A proline in a loop, flanked by a tyrosine and an alanine, marked the site we are going to explore. It belonged to our target, a nonstructural protein from Microviridae sp., and the binder facing it was a nanobody.

Here is the target: MIFKIFSVYDQKAECYLPPFYLPNRNVAVRTFQDSVNNPSHAFNHHPGDYVLVELGEFDDNSASFDIYPALKSLGTAFEYITKEGQPHESQ

And here is the starting nanobody: QVQLVESGGGLVQPGGRLRLSCAASGFTSGILSMQWYRQSPGTERELVAAILLNTGKTDYGDSVKGRFTISRDNAKTTVYLEMNSLKPEDTATYYCSAFRGVKDYWGRGTQVTVSS

In silico complex, binder last:
């Protein structure tokens, strides 16, 4: 089976969080969005700092990793906030 | 912060060749890939070529496959685009991009014009 490899880039720490493996992008987006809309989660508190990324594929049959050359982000946490999950902007 | 500077653009006749360079400077540690995009007036930016800096694995847009080659200099965070068999349709501004967790690092672009 081919899994997709995801991570979250922390722009303030300048590092990638530990990667996670999911069957497809839609599952990853849903999982990320749930975290973003959790008021107790760092992604909700600092949505401009966290970026969902898709890195490549993992084949569980051969244990092979295949990282994409044409990498792109799937968006910042800010792009996934719903109205009810929106953080308070004390400005 | 990463700075990207493209060079090597110009005017060339159909069937000709050019070599573009993109040099990354500043805090370049952690750049995973570098990419070439192009944009003609009235169109959206399209991927031309990409390379992973650690493995050298490449990918190409369908319209340039077999004619363009992306490469990197192992000692410098620099990538090149060798463009052969140039066509008028290749006329565009060519942009270098560096992926370091976000797609926010872009050069200012270099113009390539293919005209007789």
């Amino acid at each position: 089976m081919i899994f997709k490899i995801f991570s979250v880039y922390d722009q303030k720490a300048e590092c990638y969080l530990p990667p996670f493996y999911l069957p497809n992008r839609n599952v990853a987006v849903r999982t990320f969005q749930d975290s973003v809309n959790n008021p107790s989660h760092a992604f909700n508190h600092h949505p401009g700092d966290y970026v969902l990324v898709e890195l490549g594929e993992f084949d569980d049959n051969s244990a092979s990793f295949d990282i994409y050359p044409a990498l792109k982000s799937l968006g910042t946490a800010f792009e996934y906030i719903t109205k009810e999950g929106q953080p308070h902007e004390s400005q | 912060q990463v700075q990207l500077v493209e060079s090597g653009g110009g005017l060339v006749q159909p069937g000709g060749r050019l070599r573009l360079s993109c040099a990354a400077s500043g805090f370049t540690s952690g750049i995973l890939s570098m990419q070439w995009y192009r944009q003609s007036p009235g169109t959206e930016r399209e991927l031309v070529a990409a390379i992973l800096l650690n493995t050298g694995k490449t990918d190409y847009g369908d319209s340039v496959k077999g004619r363009f080659t992306i490469s990197r200099d192992n000692a410098k965070t620099t990538v090149y685009l060798e463009m052969n068999s140039l066509k008028p349709e290749d006329t565009a501004t060519y942009y270098c991009s560096a992926f370091r967790g976000v797609k926010d690092y872009w050069g200012r672009g270099t113009q390539v014009t293919v005209s007789s």

Every structure and every gain or loss in binding came from computation, and none was measured. Residues are numbered sequentially along each chain, without an antibody scheme.

That proline was target P69. The binder's CDR1 and CDR2 gathered around its loop, while CDR3 reached across to strand residues, including target Y9, Y16 and V51. Each trial mutated the best binder so far, which I'll call the reference, and was compared with it.

## Trial 1

Modeling suggested that, with L32F, T58K, F99Q and G101F, the binder lost much of its affinity. In the starting design, binder F99 lay against target V53, L71, K72 and S73, and the backbone of binder G101 hydrogen-bonded to target Y16. The variant could not be placed reliably. A ring in place of glycine may have crowded the strand, but the mutations came together, so blame was uncertain. None was kept.

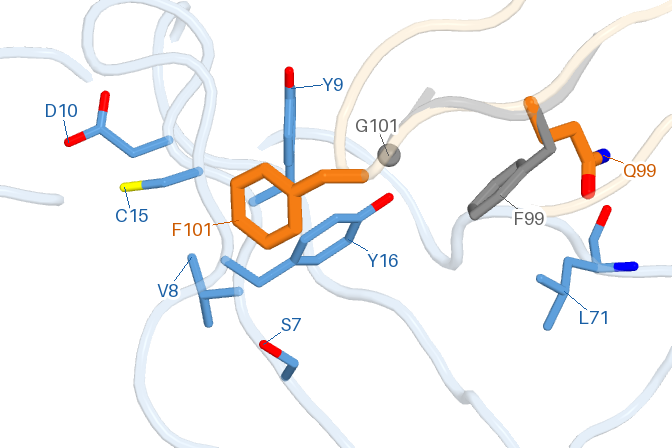
G101F and F99Q laid onto the earlier pose, with old side chains gray, new ones orange, and target residues, including Y9, Y16 and L71, blue. Dashes in these pictures mark polar contacts in a single prediction; the discussion ignores those that don't recur across predictions.

## Trial 2

Carrying L32I, Q35G and L52R, the modeled complex appeared far less stable than the reference, which stayed. Binder Q35 had rested on target A70 and hydrogen-bonded to the backbone of target L71. Glycine has no side chain for either job, a possible cost, though no dependable structure emerged to show it.

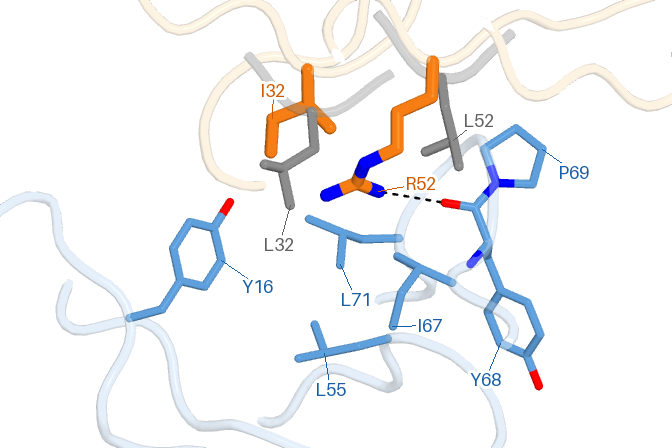
L52R and L32I beside target Y16, I67, Y68, P69 and L71.

## Trial 3

For F27R, S33F, Q35L and F99V, predicted affinity went sharply down, and the set was dropped. Binder S33 and Q35 had bonded to the target backbone at P69 and L71, respectively. The new arrangement was uncertain, but phenylalanine and leucine side chains could not have supplied those hydrogen bonds.

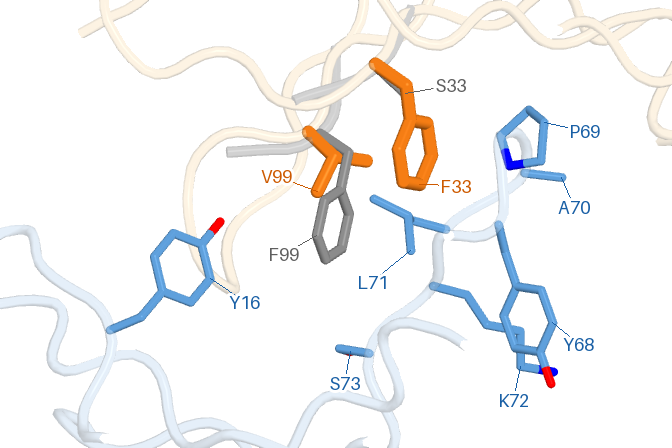
F99V and S33F laid onto the earlier pose, near target Y16 and Y68 through S73.

## Trial 4

The computed verdict on I51L, T58F, D59W and F99S was strongly detrimental, so the reference held. Binder D59 had leaned on target P69, which binder I51 and T58 only grazed. The variant found no convincing position. Perhaps the large rings crowded that proline, or serine left bare the surface that binder F99 had covered.

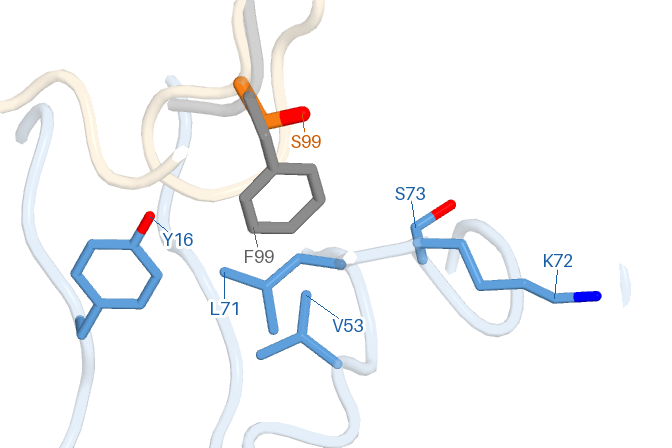
F99S laid onto the earlier pose, with target Y16, V53, L71, K72 and S73.

## Trial 5

Upon D59H, R100K, G101A and K103Y, modeling suggested a large loss of affinity, and nothing was carried forward. Binder R100 and K103 had merely brushed the target, whereas D59 and G101 had firmer contacts, with target P69 and Y16. Glycine allows backbone shapes that even alanine resists, which might have mattered, but the new contacts were unresolved.

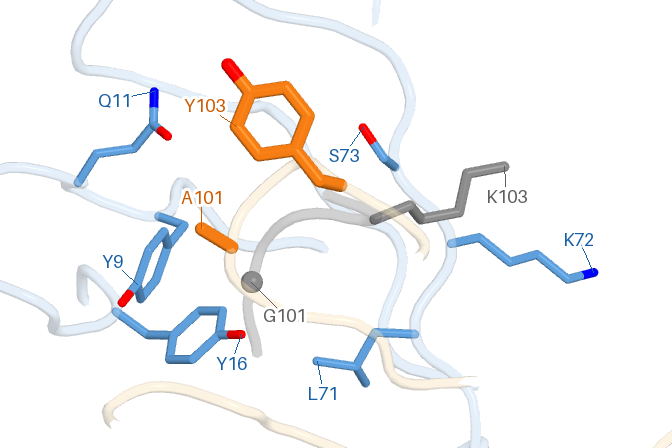
G101A and K103Y near target Y9, Q11, Y16 and S73.

## Trial 6

With G30R, L52R and N54T, the predicted complex looked much less stable and was set aside. Binder L52 had nestled against target I67, Y68 and P69, while the other mutated positions made little or no contact. This combination added long, charged side chains near a largely nonpolar surface, but without a trustworthy pose the cause stayed open.

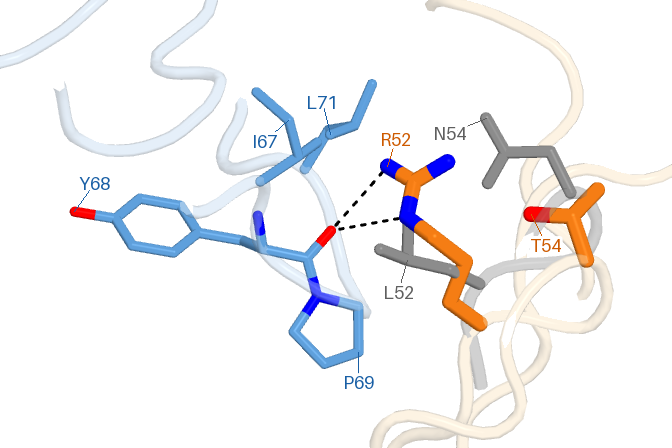
L52R and N54T with target I67, Y68, P69 and L71.

## Trial 7

A50F, T58Y, F99M and G101V sent predicted affinity steeply down, leaving the reference unchanged. Binder A50 had fitted against target P69 and A70 with only a methyl group, and binder G101 had met target Y16 through its backbone. Enlarging such small residues may have held the surfaces apart, although the variant's placement was unclear.

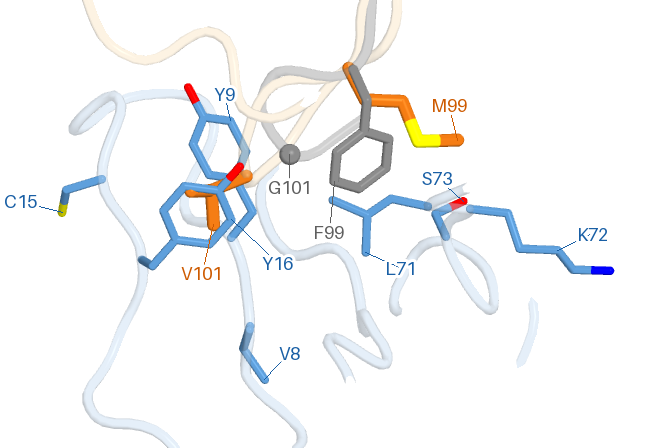
F99M and G101V laid onto the earlier pose, near target Y9, Y16, L71 and S73.

## Trial 8

The F27Y, L52F and G101V variant was judged highly detrimental to predicted binding and was discarded. It had no well-defined pose. A rigid ring might have fitted target I67, Y68 and P69 less well than binder L52 had, or branched valine might have disturbed the bond from the binder's backbone to target Y16.

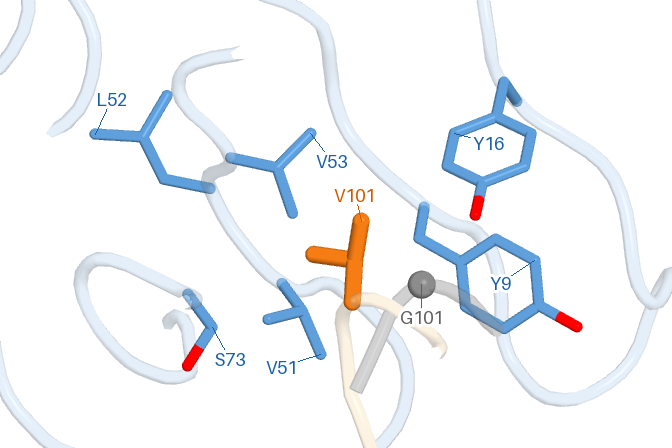
G101V laid onto the earlier pose, among target Y9, Y16, V51 and V53.

## Trial 9

Modeling suggested that F27Y, S33F, I51H and T58I cost the binder a great deal of affinity, so the starting design remained the reference. Of these binder residues, only S33 had made a substantial contact, its hydrogen bond to the backbone of target P69. That made S33F the natural suspect, with no reliable structure to confirm it.

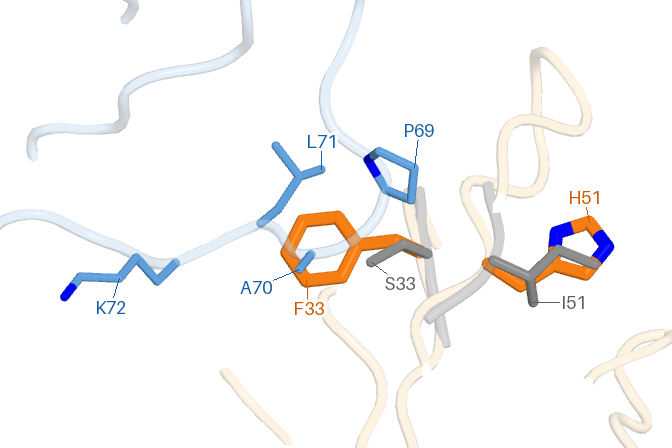
S33F and I51H laid onto the earlier pose, beside target P69, A70, L71 and K72.

## Trial 10

Carrying G30R, L32Y, F99Q and V102A, the modeled complex appeared more stable than the reference, and all four mutations were kept. Binder L32 had lain against target Y16 and L71; tyrosine held on to L71 and hydrogen-bonded to the backbone of target Y68. Binder Q99 traded phenylalanine's broad coverage for contact with target A70 and L71, plus a bond to the L71 backbone. Binder A102 still met target Y9 and V51 but left Q11, and binder R30 had no lasting contact.

The pose shifted, too: binder Q35 lost its bond to target L71, and binder L47 and A50 came away from target A70. The new bonds to the loop's backbone plausibly helped. Notice that F99Q and G30R had each appeared in a losing set, so context seemed to matter.

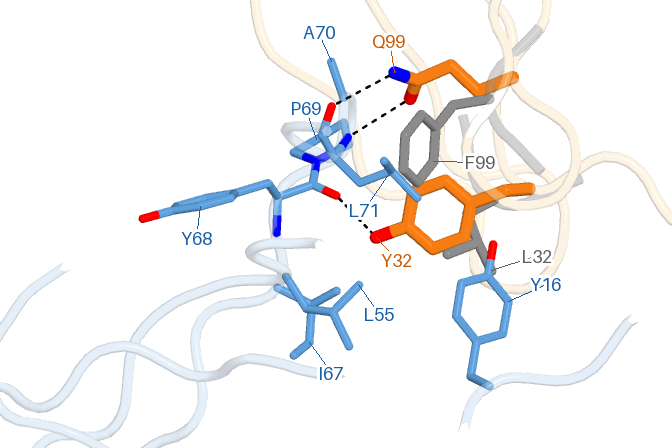
F99Q and L32Y with target Y16, Y68, P69, A70 and L71.

## Trial 11

With L52R, L53W and D104Q, predicted affinity went up, and this became the reference. Where binder L52 had spanned target I67, Y68 and P69, arginine lay against I67 and hydrogen-bonded to its backbone. Binder positions 53 and 104 had no stable contact before or after. Meanwhile, binder A50 left target P69, and binder K57 lost its salt bridge to target D66 and its bond to the I67 backbone.

Arginine, with its long stem and hydrogen-donating tip, may have taken over that backbone site. The same mutation had been in the losing sets of trials 2 and 6, so perhaps it needed the shifted pose or different companions.

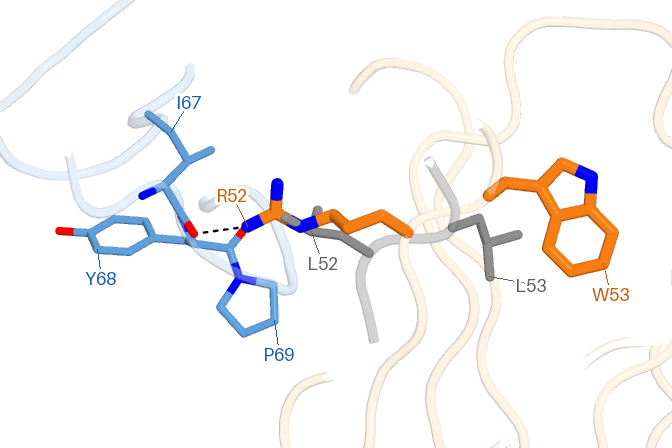
L52R and L53W with target I67, Y68 and P69.

## Trial 12

For R30Y, S33N and R52Q, the computed verdict was severely detrimental, and none was retained. In the reference, binder R30 had come to bond with the target backbone at E14, as binder S33 did at P69 and binder R52 at I67. Every replacement could form hydrogen bonds, yet no clear pose emerged. Reach and geometry probably mattered beyond polarity alone.

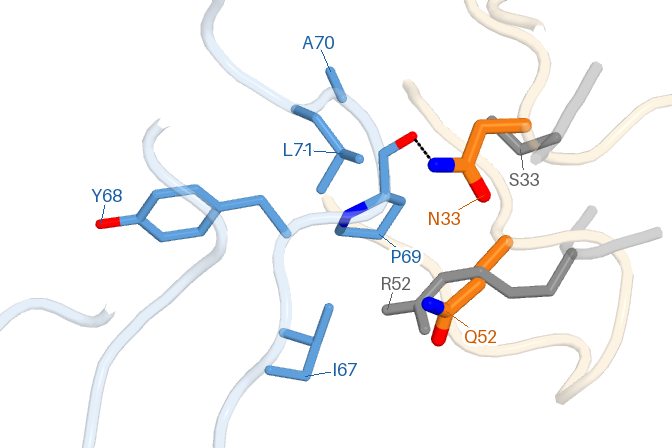
R52Q and S33N along target I67 through L71.

## Trial 13

Upon Y32L, R52L, Q99Y and A102V, modeling suggested far weaker binding, and the reference stood. Three of these restored starting residues. Binder Y32, R52 and Q99, all bonded to the target backbone, went at once, while valine added bulk facing target Y9 and V51. Losing those bonds could explain why the variant had no settled placement.

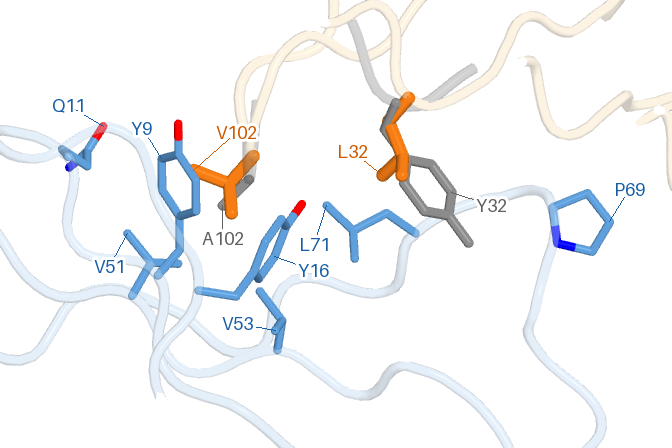
A102V and Y32L near target Y9, Y16, V51 and L71.

## Trial 14

Bearing Q99S, G101Y and A102T, the predicted complex seemed far less stable and went no further. Its geometry was uncertain. Serine may have been too short to reach the target L71 backbone as binder Q99 had, and the larger residues at binder 101 and 102 may have fitted poorly against target Y16, Y9 and V51.

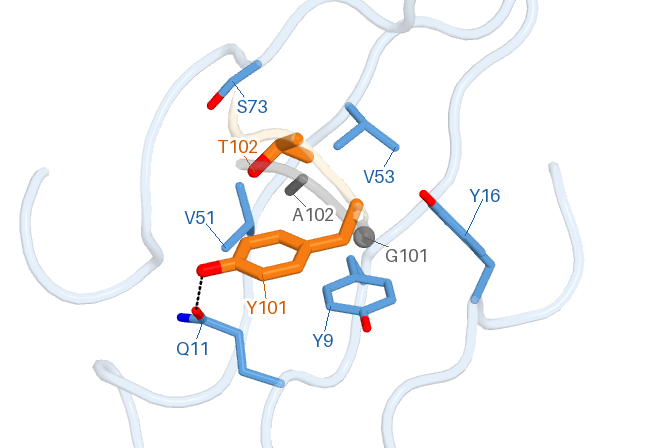
A102T and G101Y beside target Y9, Q11, Y16 and V51.

## Trial 15

Y32I, R52L, Q99W and G101W brought predicted affinity a long way down, and the reference was kept. The binder side chains that had bonded to the target backbone at Y68, I67 and L71 all became more hydrophobic, and glycine became the largest residue of all. With no credible pose, lost bonds and crowding both remained possible causes.

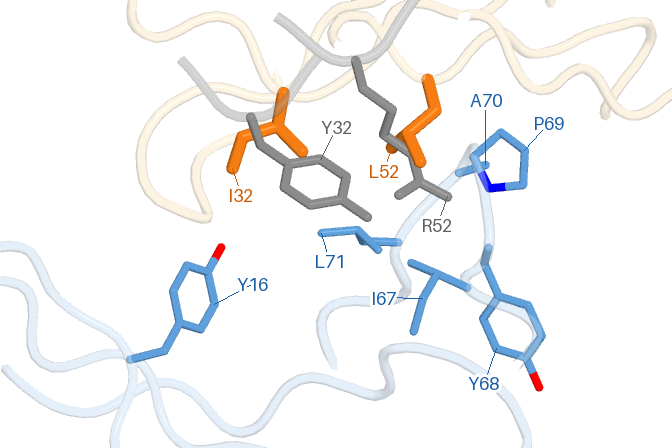
Y32I and R52L with target Y16 and I67 through L71.

## Trial 16

The computed verdict on T55S, T58K, R100Q and K103R was beneficial, and all four entered the reference. Binder R100 had only skimmed target E14, and none of the new residues touched the target consistently. Elsewhere, binder Q99 lost its packing against target A70. The contacts did not explain this gain.

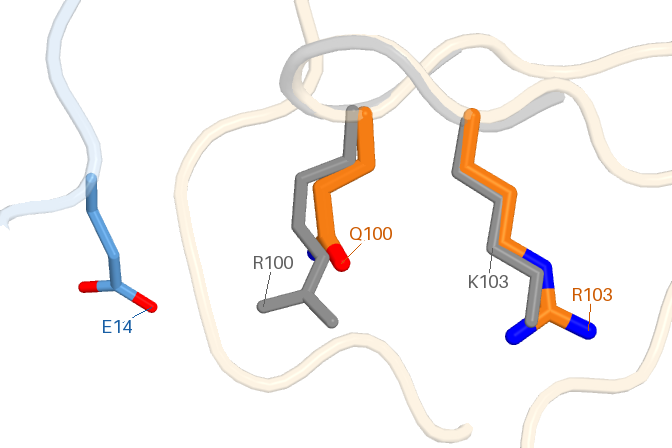
R100Q and K103R with target E14.

## Trial 17

Modeling suggested that, with S29G, R52L, D59I and Q99E, the binder lost much of its affinity, so the reference stayed. Binder L52 touched target I67 without arginine's hydrogen bond, binder I59 kept the contact with target P69, and binder G29 lost a faint one with target E14. Binder E99 still bonded to the target L71 backbone and rested on A70 and L71. The pose moved, however, and binder A102 left target Y9. The missing bond, or glutamate's charge against a nonpolar patch, may have been responsible.

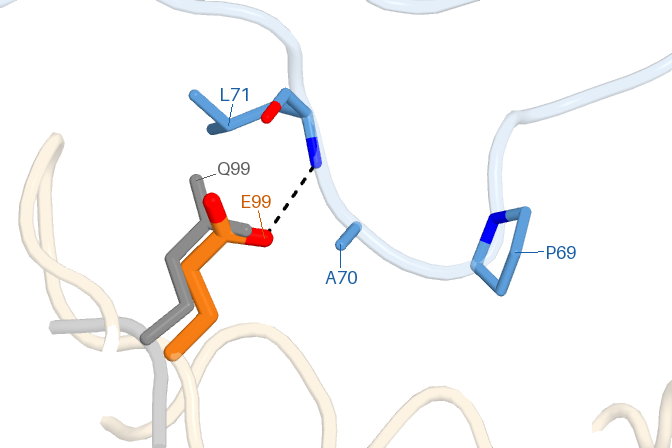
Q99E beside target P69, A70 and L71.

## What the target asked for

The best design overall came from trial 16, with predicted binding far better than the start and an interface modeled with moderate confidence. It carried G30R, L32Y, L52R, L53W, T55S, T58K, F99Q, R100Q, V102A, K103R and D104Q.

Here is its sequence: QVQLVESGGGLVQPGGRLRLSCAASGFTSRIYSMQWYRQSPGTERELVAAIRWNSGKKDYGDSVKGRFTISRDNAKTTVYLEMNSLKPEDTATYYCSAQQGARQYWGRGTQVTVSS

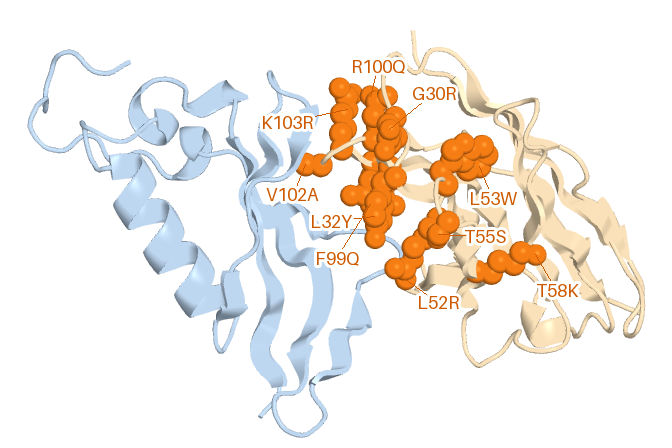
The whole final complex, with the target pale blue, the binder pale orange, and side chains that differ from the start as orange spheres.

So what should you take away? No mutation was tested alone, but the predictions favored a binder that hydrogen-bonded along the target backbone from I67 to L71. That meant a long arginine at binder 52 for target I67, tyrosine at binder 32 for target Y68, a small serine at binder 33 for target P69, and neutral glutamine at binder 99 for target L71. The tyrosine and glutamine also covered target L71, while binder D59 and Q35 rested on target P69 and A70.

Against the strands, the predictions favored small residues: glycine at binder 101, its backbone bonded to target Y16, and alanine at binder 102, against target Y9 and V51. They disfavored every set that replaced binder S33, Q35, D59 or G101, and every set that removed binder Y32, R52 or Q99 once in place. The things to avoid, on these predictions, were bulk where the binder came closest and hydrophobic swaps for side chains that bonded to the target's backbone.